# Mutating a minibinder against a LuxR family regulator

The target was a LuxR family transcriptional regulator from Pseudomonadota.

Target sequence: MNFTQWQDLQLQGLLTATTEDDLFAVLSAAARDLGFEYCAYGLRMPLPVSNPKVYMRNNYSPHWQERYARLNYVRVDPTVAHGMKSVLPLVWTDKVFDQCQEFWEDARHHGLRVGWAQSSYDARGVGGLLTLARSHDRLSESELRDHSLKMSWLVQVAHEGMTRVVSIAAPSGPALTARELEVLRWTADGKTSGEVGQIMHISERTVNFHVNNALAKLGAVNKTAGVVKAAMLRLL

Starting binder sequence: SRDPVLAEFARVLLALAEEVGYPVALVRRLLRELAKEADVNLEYAEDIAEYGREARARGDREDMEEALNYGIEYILQVLERARQ

Predicted complex (target, then binder):
Amino acid sequence: MNFTQWQDLQLQGLLTATTEDDLFAVLSAAARDLGFEYCAYGLRMPLPVSNPKVYMRNNYSPHWQERYARLNYVRVDPTVAHGMKSVLPLVWTDKVFDQCQEFWEDARHHGLRVGWAQSSYDARGVGGLLTLARSHDRLSESELRDHSLKMSWLVQVAHEGMTRVVSIAAPSGPALTARELEVLRWTADGKTSGEVGQIMHISERTVNFHVNNALAKLGAVNKTAGVVKAAMLRLL
Amino acid sequence: SRDPVLAEFARVLLALAEEVGYPVALVRRLLRELAKEADVNLEYAEDIAEYGREARARGDREDMEEALNYGIEYILQVLERARQ
């Protein structure tokens, strides 16, 4: 299969997948075609600010998956840190892992001995990371030269495909914030926007900001309708 | 004029990101994309900036995170409309 035929096959699969599982099956198959036993894909959303949503898929062993999660290895994994800073590819070397040798030894014991990673970002602030790994055969300069275009192309198509499928699965309707709930509760207690501002130590302008956002989220045309709807939904 | 409003909005969001430990580079990139768009609700941007300034003055981390969240979410909404 030539490069263009391979691209068309992967693109067709990634464009037609409607679930994360189906998309990952295509992605992991593409990774195997490139000579990698293991594939992982992570997608990080820009919101919420306090805890950005993360989507993860991989075909690592169940034991490694459990161990990585239990020991919170995402916090020490230098390929994750690199992907946050750079979209240039990273080949796994002893030097890359020199500050986390326990992690590196642990990964190698689970067959993750040779690897490559590259991140992607889009204008909306969505970040992706593709990881390709295998147990044998170092990743030579000639293999990189021969496969780098396919690997980097796969990064971008996976980013687009995964973003699409997680958007299909996204829950409907935004939640009210703590401040929006607080403003509605005082409003239900009969407080004016000025009084609420005094209570909450914010300007009346900021109170009105929270009210208007709460009303928009509830689909309410005025404060009274908003308070009633929030009460009916048991949010107060 | 929109330039002073958007400059203040940008200044507040960048300060919020730094204080709460959110990637400042991401916020800066989103602000550069916003600057290319004409359809920006300046009153709403001012509302977010005021909330953010008040949160910073009180040192209220939860409010600082919320104000930044509103700012980023609004930028993303503008960019999404521009793609349509």
């Amino acid at each position: 299969m030539n490069f263009t035929q391979w691209q068309d096959l992967q693109l067709q699969g990634l464009l037609t997948a409607t679930t994360e599982d189906d998309l990952f099956a295509v992605l992991s198959a593409a990774a195997r075609d490139l000579g990698f036993e293991y594939c992982a894909y992570g997608l990080r959303m820009p919101l919420p600010v306090s805890n950005p949503k993360v989507y993860m898929r991989n075909n690592y062993s169940p034991h490694w998956q459990e161990r990585y999660a239990r020991l919170n290895y995402v916090r020490v994994d230098p390929t994750v840190a690199h992907g946050m800073k750079s979209v240039l590819p990273l080949v796994w070397t002893d030097k890359v892992f020199d500050q986390c040798q326990e992690f590196w030894e642990d990964a190698r014991h689970h067959g993750l001995r040779v690897g490559w990673a590259q991140s992607s970002y889009d204008a909306r602030g969505v970040g992706g990371l593709l990881t390709l790994a295998r147990s044998h055969d170092r990743l030579s300069e000639s293999e990189l030269r021969d496969h780098s275009l396919k690997m980097s192309w796969l990064v971008q198509v996976a980013h687009e495909g995964m973003t699409r499928v997680v958007s299909i699965a996204a829950p409907s309707g935004p939640a009210l914030t703590a401040r929006e709930l607080e403003v509605l509760r005082w409003t239900a207690d009969g407080k004016t926007s000025g009084e609420v501002g005094q209570i909450m130590h914010i300007s009346e302008r900021t109170v009105n900001f929270h009210v208007n956002n709460a009303l928009a989220k509830l689909g309410a045309v005025n404060k009274t309708a908003g308070v009633v709807k929030a009460a009916m939904l048991r949010l107060l | 004029s929109r330039d002073p409003v958007l400059a203040e909005f940008a200044r507040v969001l960048l300060a919020l990101a730094e204080e709460v430990g959110y990637p400042v580079a991401l916020v800066r990139r989103l602000l550069r994309e916003l600057a290319k768009e004409a359809d920006v609700n300046l009153e709403y941007a001012e509302d977010i900036a005021e909330y953010g300034r008040e949160a910073r003055a009180r040192g209220d981390r939860e409010d600082m995170e919320e104000a930044l969240n509103y700012g980023i979410e609004y930028i993303l909404q503008v960019l999404e409309r521009a793609r349509q």

All structures and outcomes below were computed from predicted complexes, not measured.

## Trial 1: V20→I, R58→W, I72→Y

In the starting binder, which served as the working design, V20 grazed target V49, R58 lay near the like-charged target R179, and I72 packed against target L47. With these three mutations, predicted binding got worse.

W58 rested on target H201 and hydrogen-bonded to its backbone, but I20 and Y72 found no lasting partner. The binder shifted, and its Y22 and L30 lost their contacts, which may have outweighed the gain.

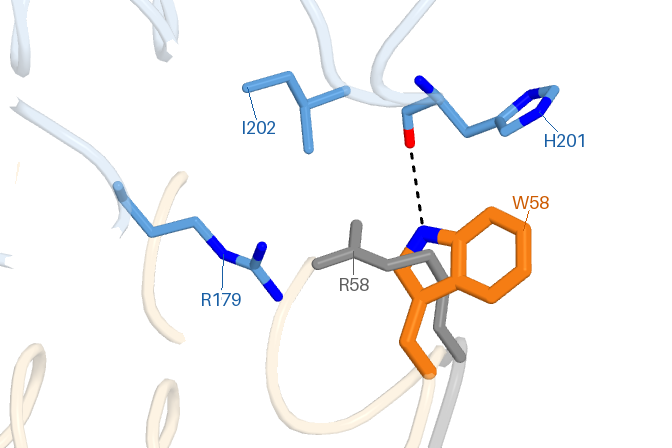
R58→W near target R179, H201 and I202, with the old side chain gray, the new one orange and target residues blue. Only one of the repeated predictions is pictured each time, with dashes for its possible hydrogen bonds; the text counts only contacts that most of the models share.

## Trial 2: Y22→D, D47→E, Y51→R

Binder Y22 hydrogen-bonded to the backbone of target P46 and lay against V49. In helix 3, D47 formed a salt bridge with target R205 and touched F209, while Y51 covered target T206, F209 and H210. Relative to the working design, the mutations were predicted to strongly disfavor complex formation.

No reliable binding arrangement emerged. Trading aromatic rings for charges plausibly spoiled nonpolar packing, although no mutation could be blamed individually.

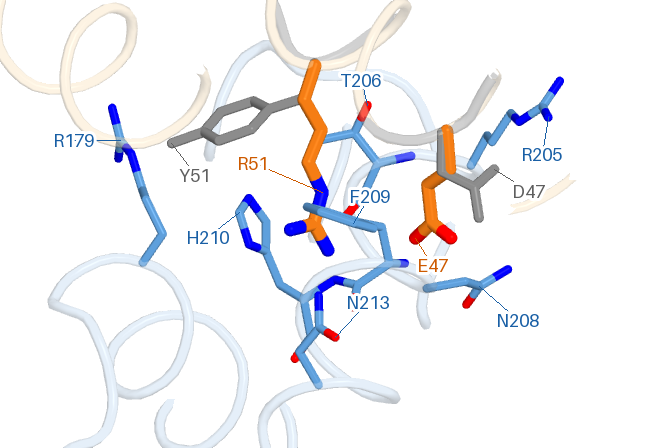
Y51→R and D47→E, overlaid on the earlier design's pose, near target R205, T206, F209 and H210.

## Trial 3: L26→W, Y51→T, N69→M

Binder L26 sat against target G125, and Y51 against target T206, F209 and H210. N69, in helix 4, touched target L47 and V49 and hydrogen-bonded to the V49 backbone. The computed verdict was greatly reduced binding.

The binder could not be placed with confidence. Tryptophan may have been too bulky, threonine too short, or methionine unable to replace the amide's hydrogen bond.

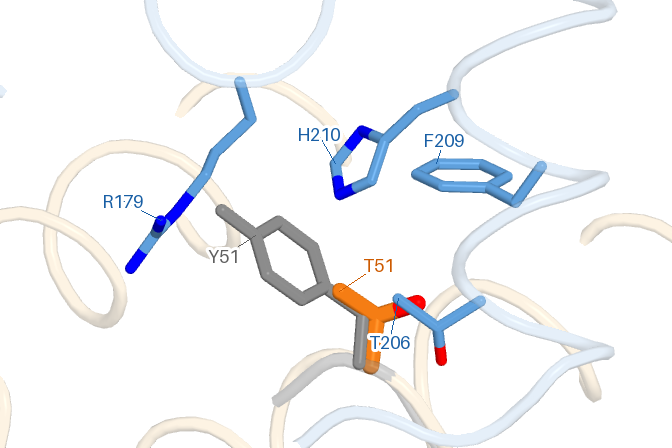
Y51→T, overlaid on the earlier design's pose, near target T206, F209 and H210.

## Trial 4: Y22→F

Binder Y22, in a loop, packed against target V49 and hydrogen-bonded to the backbone of target P46. Phenylalanine probably impaired binding severely, according to the prediction.

The model gave no dependable pose. Since only the hydroxyl was removed, its bond to the target backbone was likely an important anchor.

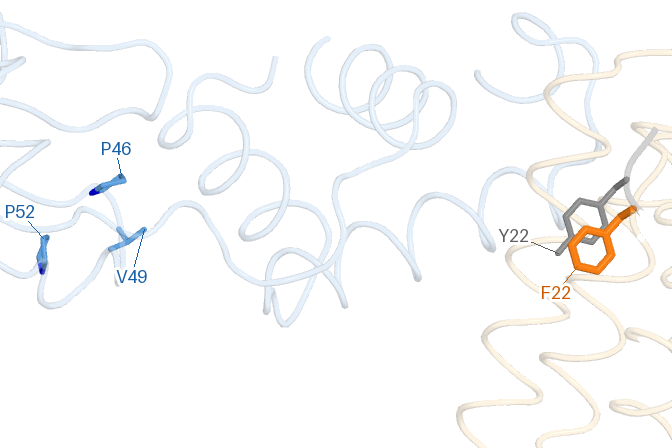
Y22→F near target P46, V49 and P52.

## Trial 5: N69→A

Binder N69 nestled against target L47 and V49, with a hydrogen bond to the V49 backbone. The alanine variant was predicted to lower affinity.

A69 retained only the V49 packing. Elsewhere, binder E18 gained a salt bridge with target K85 and binder P23 met target R44 and M84, while binder L30 left target R124. Those gains apparently did not make up for the amide's fit against the target loop.

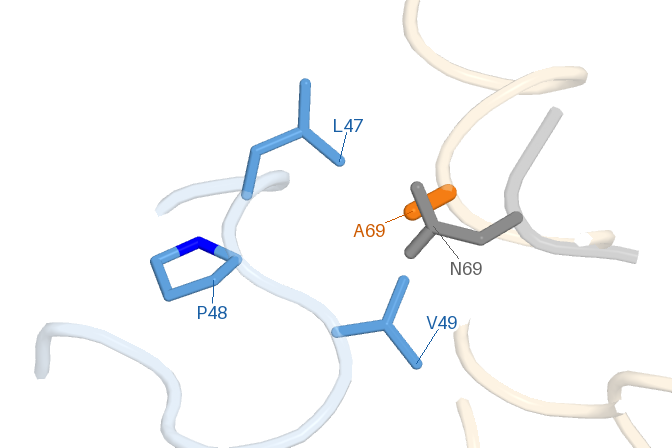
N69→A near target L47, P48 and V49.

## Trial 6: L26→I, L68→R, L76→M

Binder L26 touched target G125, L68 touched target V49, and L76 touched target L47 and R124. When all three were replaced, predicted binding stayed about where it was, and the working design was kept.

None of the new residues held a stable contact. The binder moved, and its Y22 and L30 also disengaged. The contacts did not explain why this cost so little.

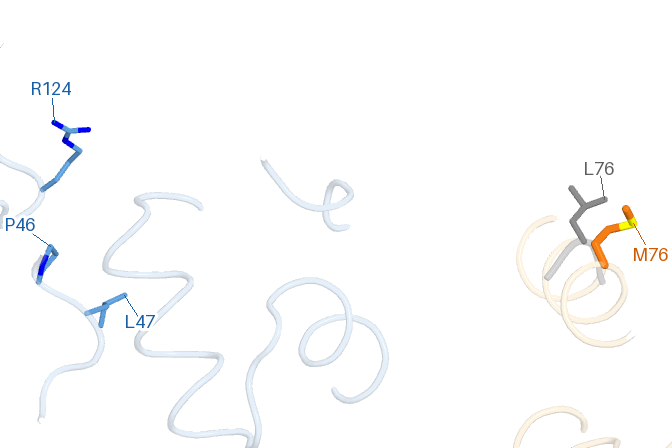
L76→M near target P46, L47 and R124.

## Trial 7: Y70→F

Binder Y70, in helix 4, packed against target T177, F209 and N213 and hydrogen-bonded to target E180. Compared with the working design, phenylalanine seemed to disfavor the modelled complex.

The ring stayed on target F209 and N213 but lost T177 and E180, and binder D63 stopped packing against target R179. The hydroxyl probably mattered because it gave the target carboxylate a hydrogen-bond donor.

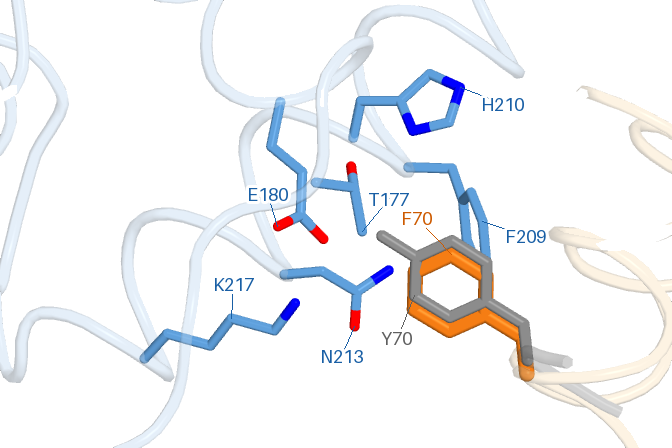
Y70→F near target T177, E180, F209 and N213.

## Trial 8: D63→W

Binder D63, in helix 4, lay against target R179 and formed a salt bridge with it. The predicted verdict on tryptophan was improved binding, and this variant became the working design.

W63 packed against both R179 and I202 of the target. Binder D60 lost its salt bridge to R179, but binder E62 formed one, E66 packed against R179, and R58 bonded to the backbone of target M200. The broad indole likely added buried surface while neighboring acids balanced the arginine's charge.

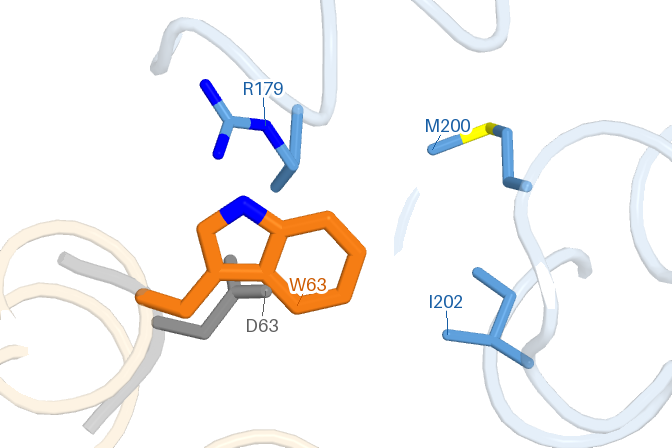
D63→W near target R179, M200 and I202.

## Trial 9: E33→S, E66→Q, N69→L

In the working design, E33 touched target A123, and E66 touched target T177 and formed a salt bridge with R179. Binder N69 still held target L47 and V49. Together, the mutations were expected to impair binding greatly.

No convincing complex was found. Leucine, like alanine and methionine, cannot hydrogen-bond through its side chain at position 69, but the other mutations may have contributed.

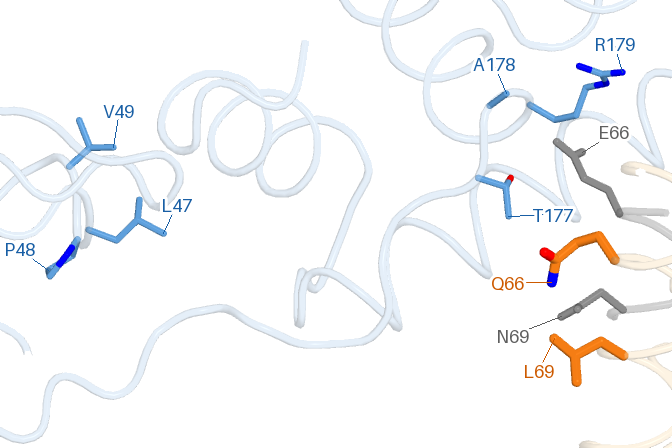
E66→Q and N69→L near target L47, V49, T177 and R179.

## Trial 10: E33→L, R58→L, Y70→N

Binder E33 rested on target A123, and R58 bonded to the backbone of target M200. Binder Y70 hydrogen-bonded to target T177, E180 and H210 and packed against F209, H210 and N213. The variant was classed as sharply lowering predicted affinity.

Its placement was uncertain. Asparagine lacks tyrosine's ring and reach, a plausible cause that was not tested separately.

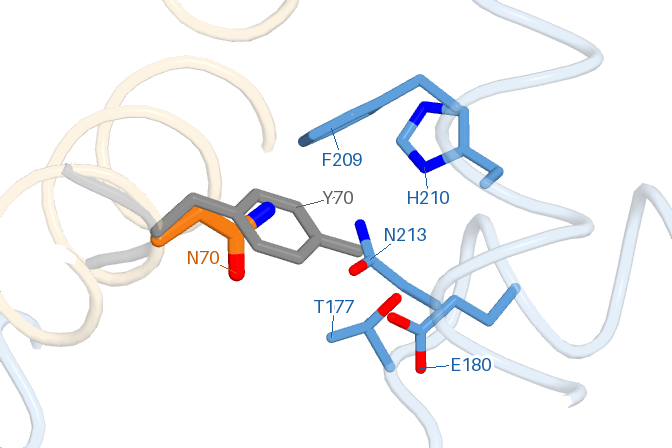
Y70→N, overlaid on the earlier design's pose, near target T177, E180, F209 and H210.

## Trial 11: E50→Y, E65→V, E66→D

Binder E50 hydrogen-bonded to target S203 and touched R205, E65 lay against target V49 and S50, and E66 engaged target T177 and R179. With these substitutions, modelled binding got worse.

Y50 packed against target S203 and R205 without the hydrogen bond, V65 lost steady contact, and D66 only brushed the target. Binder E46 and E62 also lost salt bridges. Shorter side chains and weaker charge pairing may both have contributed.

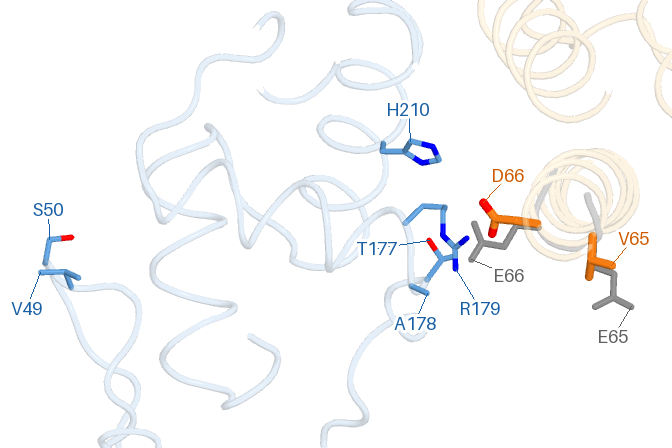
E66→D and E65→V near target V49, S50, T177 and R179.

## Trial 12: Y22→F

This mutation was now made in the design carrying W63, where Y22 still bonded to the target P46 backbone and touched V49. Relative to that design, it was predicted to strongly disfavor complex formation.

Again no trustworthy pose appeared, supporting the inference that the hydroxyl helped position the binder.

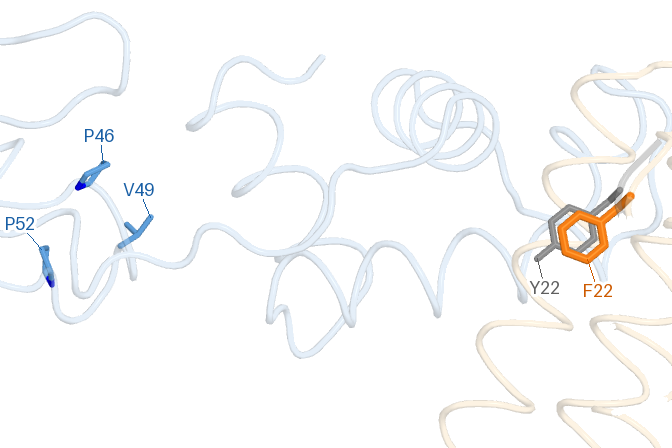
Y22→F beside target P46, V49 and P52.

## Trial 13: E66→Y

Binder E66, in helix 4, packed against target T177 and R179 and formed a salt bridge with the latter. The computed verdict on tyrosine was much weaker binding.

The prediction settled on no clear arrangement. This particular design may have depended on the glutamate's pairing with target R179.

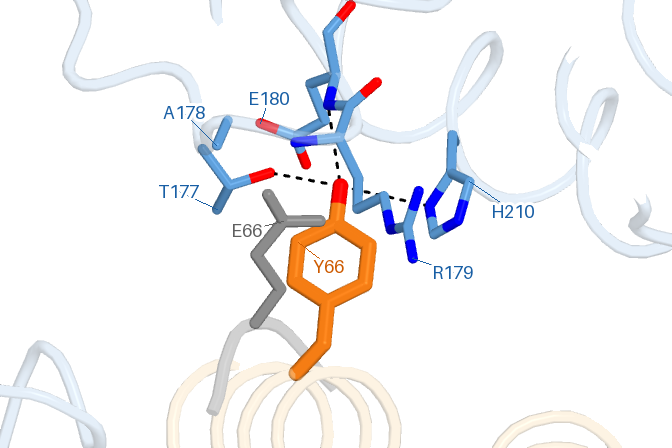
E66→Y near target T177, R179 and E180.

## Trial 14: E66→H

The same glutamate, with its contacts to target T177 and R179, was changed to histidine. This probably impaired binding substantially, by the model's estimate.

H66 packed against target R179 but made no salt bridge. Binder L26 gained target P46, while binder E46, Y51 and E54 lost contacts with target R205, H210 and I202, respectively. Removing the charge seemed to loosen helix 3 as well in this background.

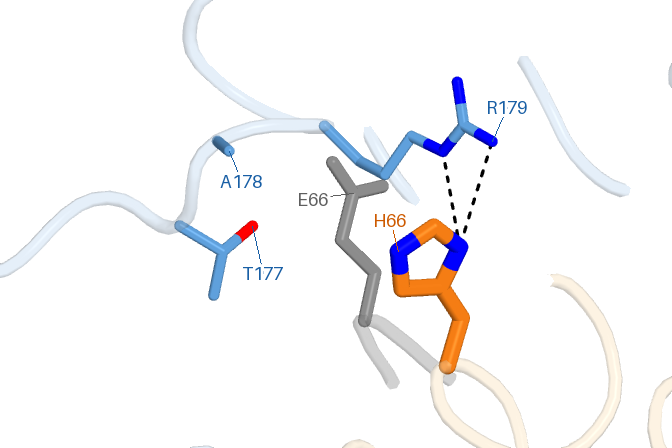
E66→H near target T177, A178 and R179.

## Trial 15: L30→N, E43→F, E66→Y

Binder L30 packed against target R124, the backbone of E43 hydrogen-bonded to target R205, and E66 engaged target T177 and R179. The variant was predicted to lower affinity markedly.

It could not be positioned reliably. E66→Y alone had done the same in this design, so little could be learned about its companions.

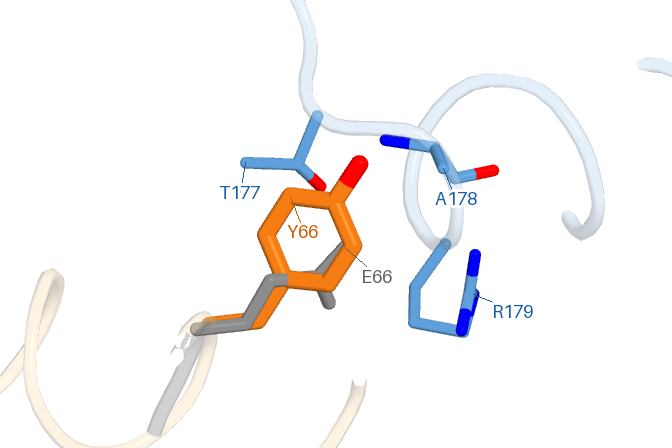
E66→Y, overlaid on the earlier design's pose, near target T177, A178 and R179.

## Trial 16: R29→V

In the working design, R29 of helix 2 only skimmed target Y121. With valine there, predicted binding got better, and the mutation was carried forward alongside W63.

V29 itself merely brushed target Y121 and D122, but binder P23 now packed against target R44, M84 and Y121. Binder Y44 lost its packing on target N213, and R58 and Y70 lost hydrogen bonds to target M200 and H210. The benefit was probably indirect, with the smaller side chain letting this part of the binder settle closer.

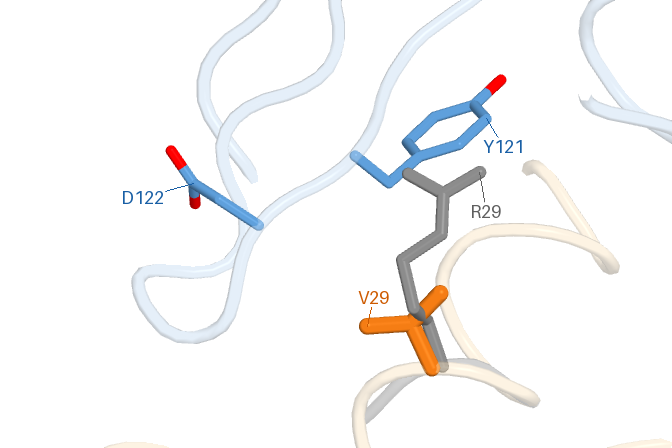
R29→V near target Y121 and D122, with the old binder overlaid on the new pose.

## Trial 17: V24→T, L31→A, E66→Y

Binder V24 made a backbone-to-backbone hydrogen bond with target M84, L31 had no lasting target contact, and E66 touched target T177 and paired with R179. Relative to the working design, the combination was predicted to favor complex formation, and all three mutations were kept.

T24 preserved the backbone bond, while neither A31 nor Y66 held the target steadily. These contacts did not explain the gain, and no single mutation could be credited. Tolerance of Y66 suggested that the need for glutamate depended on the rest of the binder.

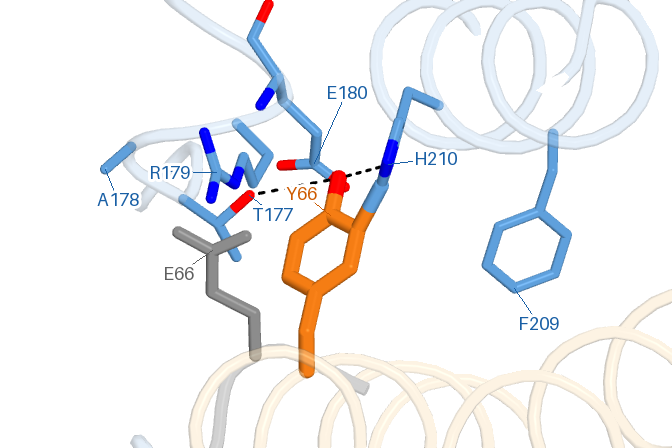
E66→Y near target T177, R179, E180 and F209.

## The best design

The best design carried V24→T, R29→V, L31→A, D63→W and E66→Y. Its predicted binding was far better than that of the starting binder, and its interface was modelled with confidence.

Final binder sequence: SRDPVLAEFARVLLALAEEVGYPTALVRVLARELAKEADVNLEYAEDIAEYGREARARGDREWMEYALNYGIEYILQVLERARQ

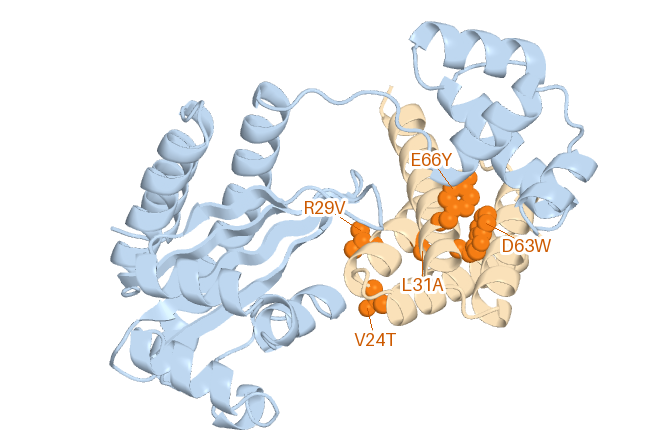
The whole final complex, with the target pale blue, the binder pale orange and side chains that differ from the start as orange spheres.

## What the predictions favor against this target

The predictions favor nonpolar packing reinforced by well-placed hydrogen bonds. At the target's P46–V49 loop, binder Y22 and N69 bonded to the backbone, while L68, I72 and L76 supplied aliphatic surface. Around target F209 and N213, binder Y44, I48, Y51 and Y70 provided mostly aromatic packing, with Y70 also bonding to target E180. Binder glutamates 50 and 73 paired with target R205 and K217.

Binder residues 23–26 lay along target M84, K85 and Y121, partly through backbone hydrogen bonds, and valine was preferred to arginine at nearby position 29. Tryptophan at 63 helped when introduced, although it was not among the final interface contacts.

The clearest changes to avoid are removing the hydroxyl of Y22 or Y70 and losing the amide of N69. Replacing Y51 also looks risky, though it was never tested alone. Position 66 needs judging in context, since tyrosine there was strongly disfavored in one background yet present in the best design.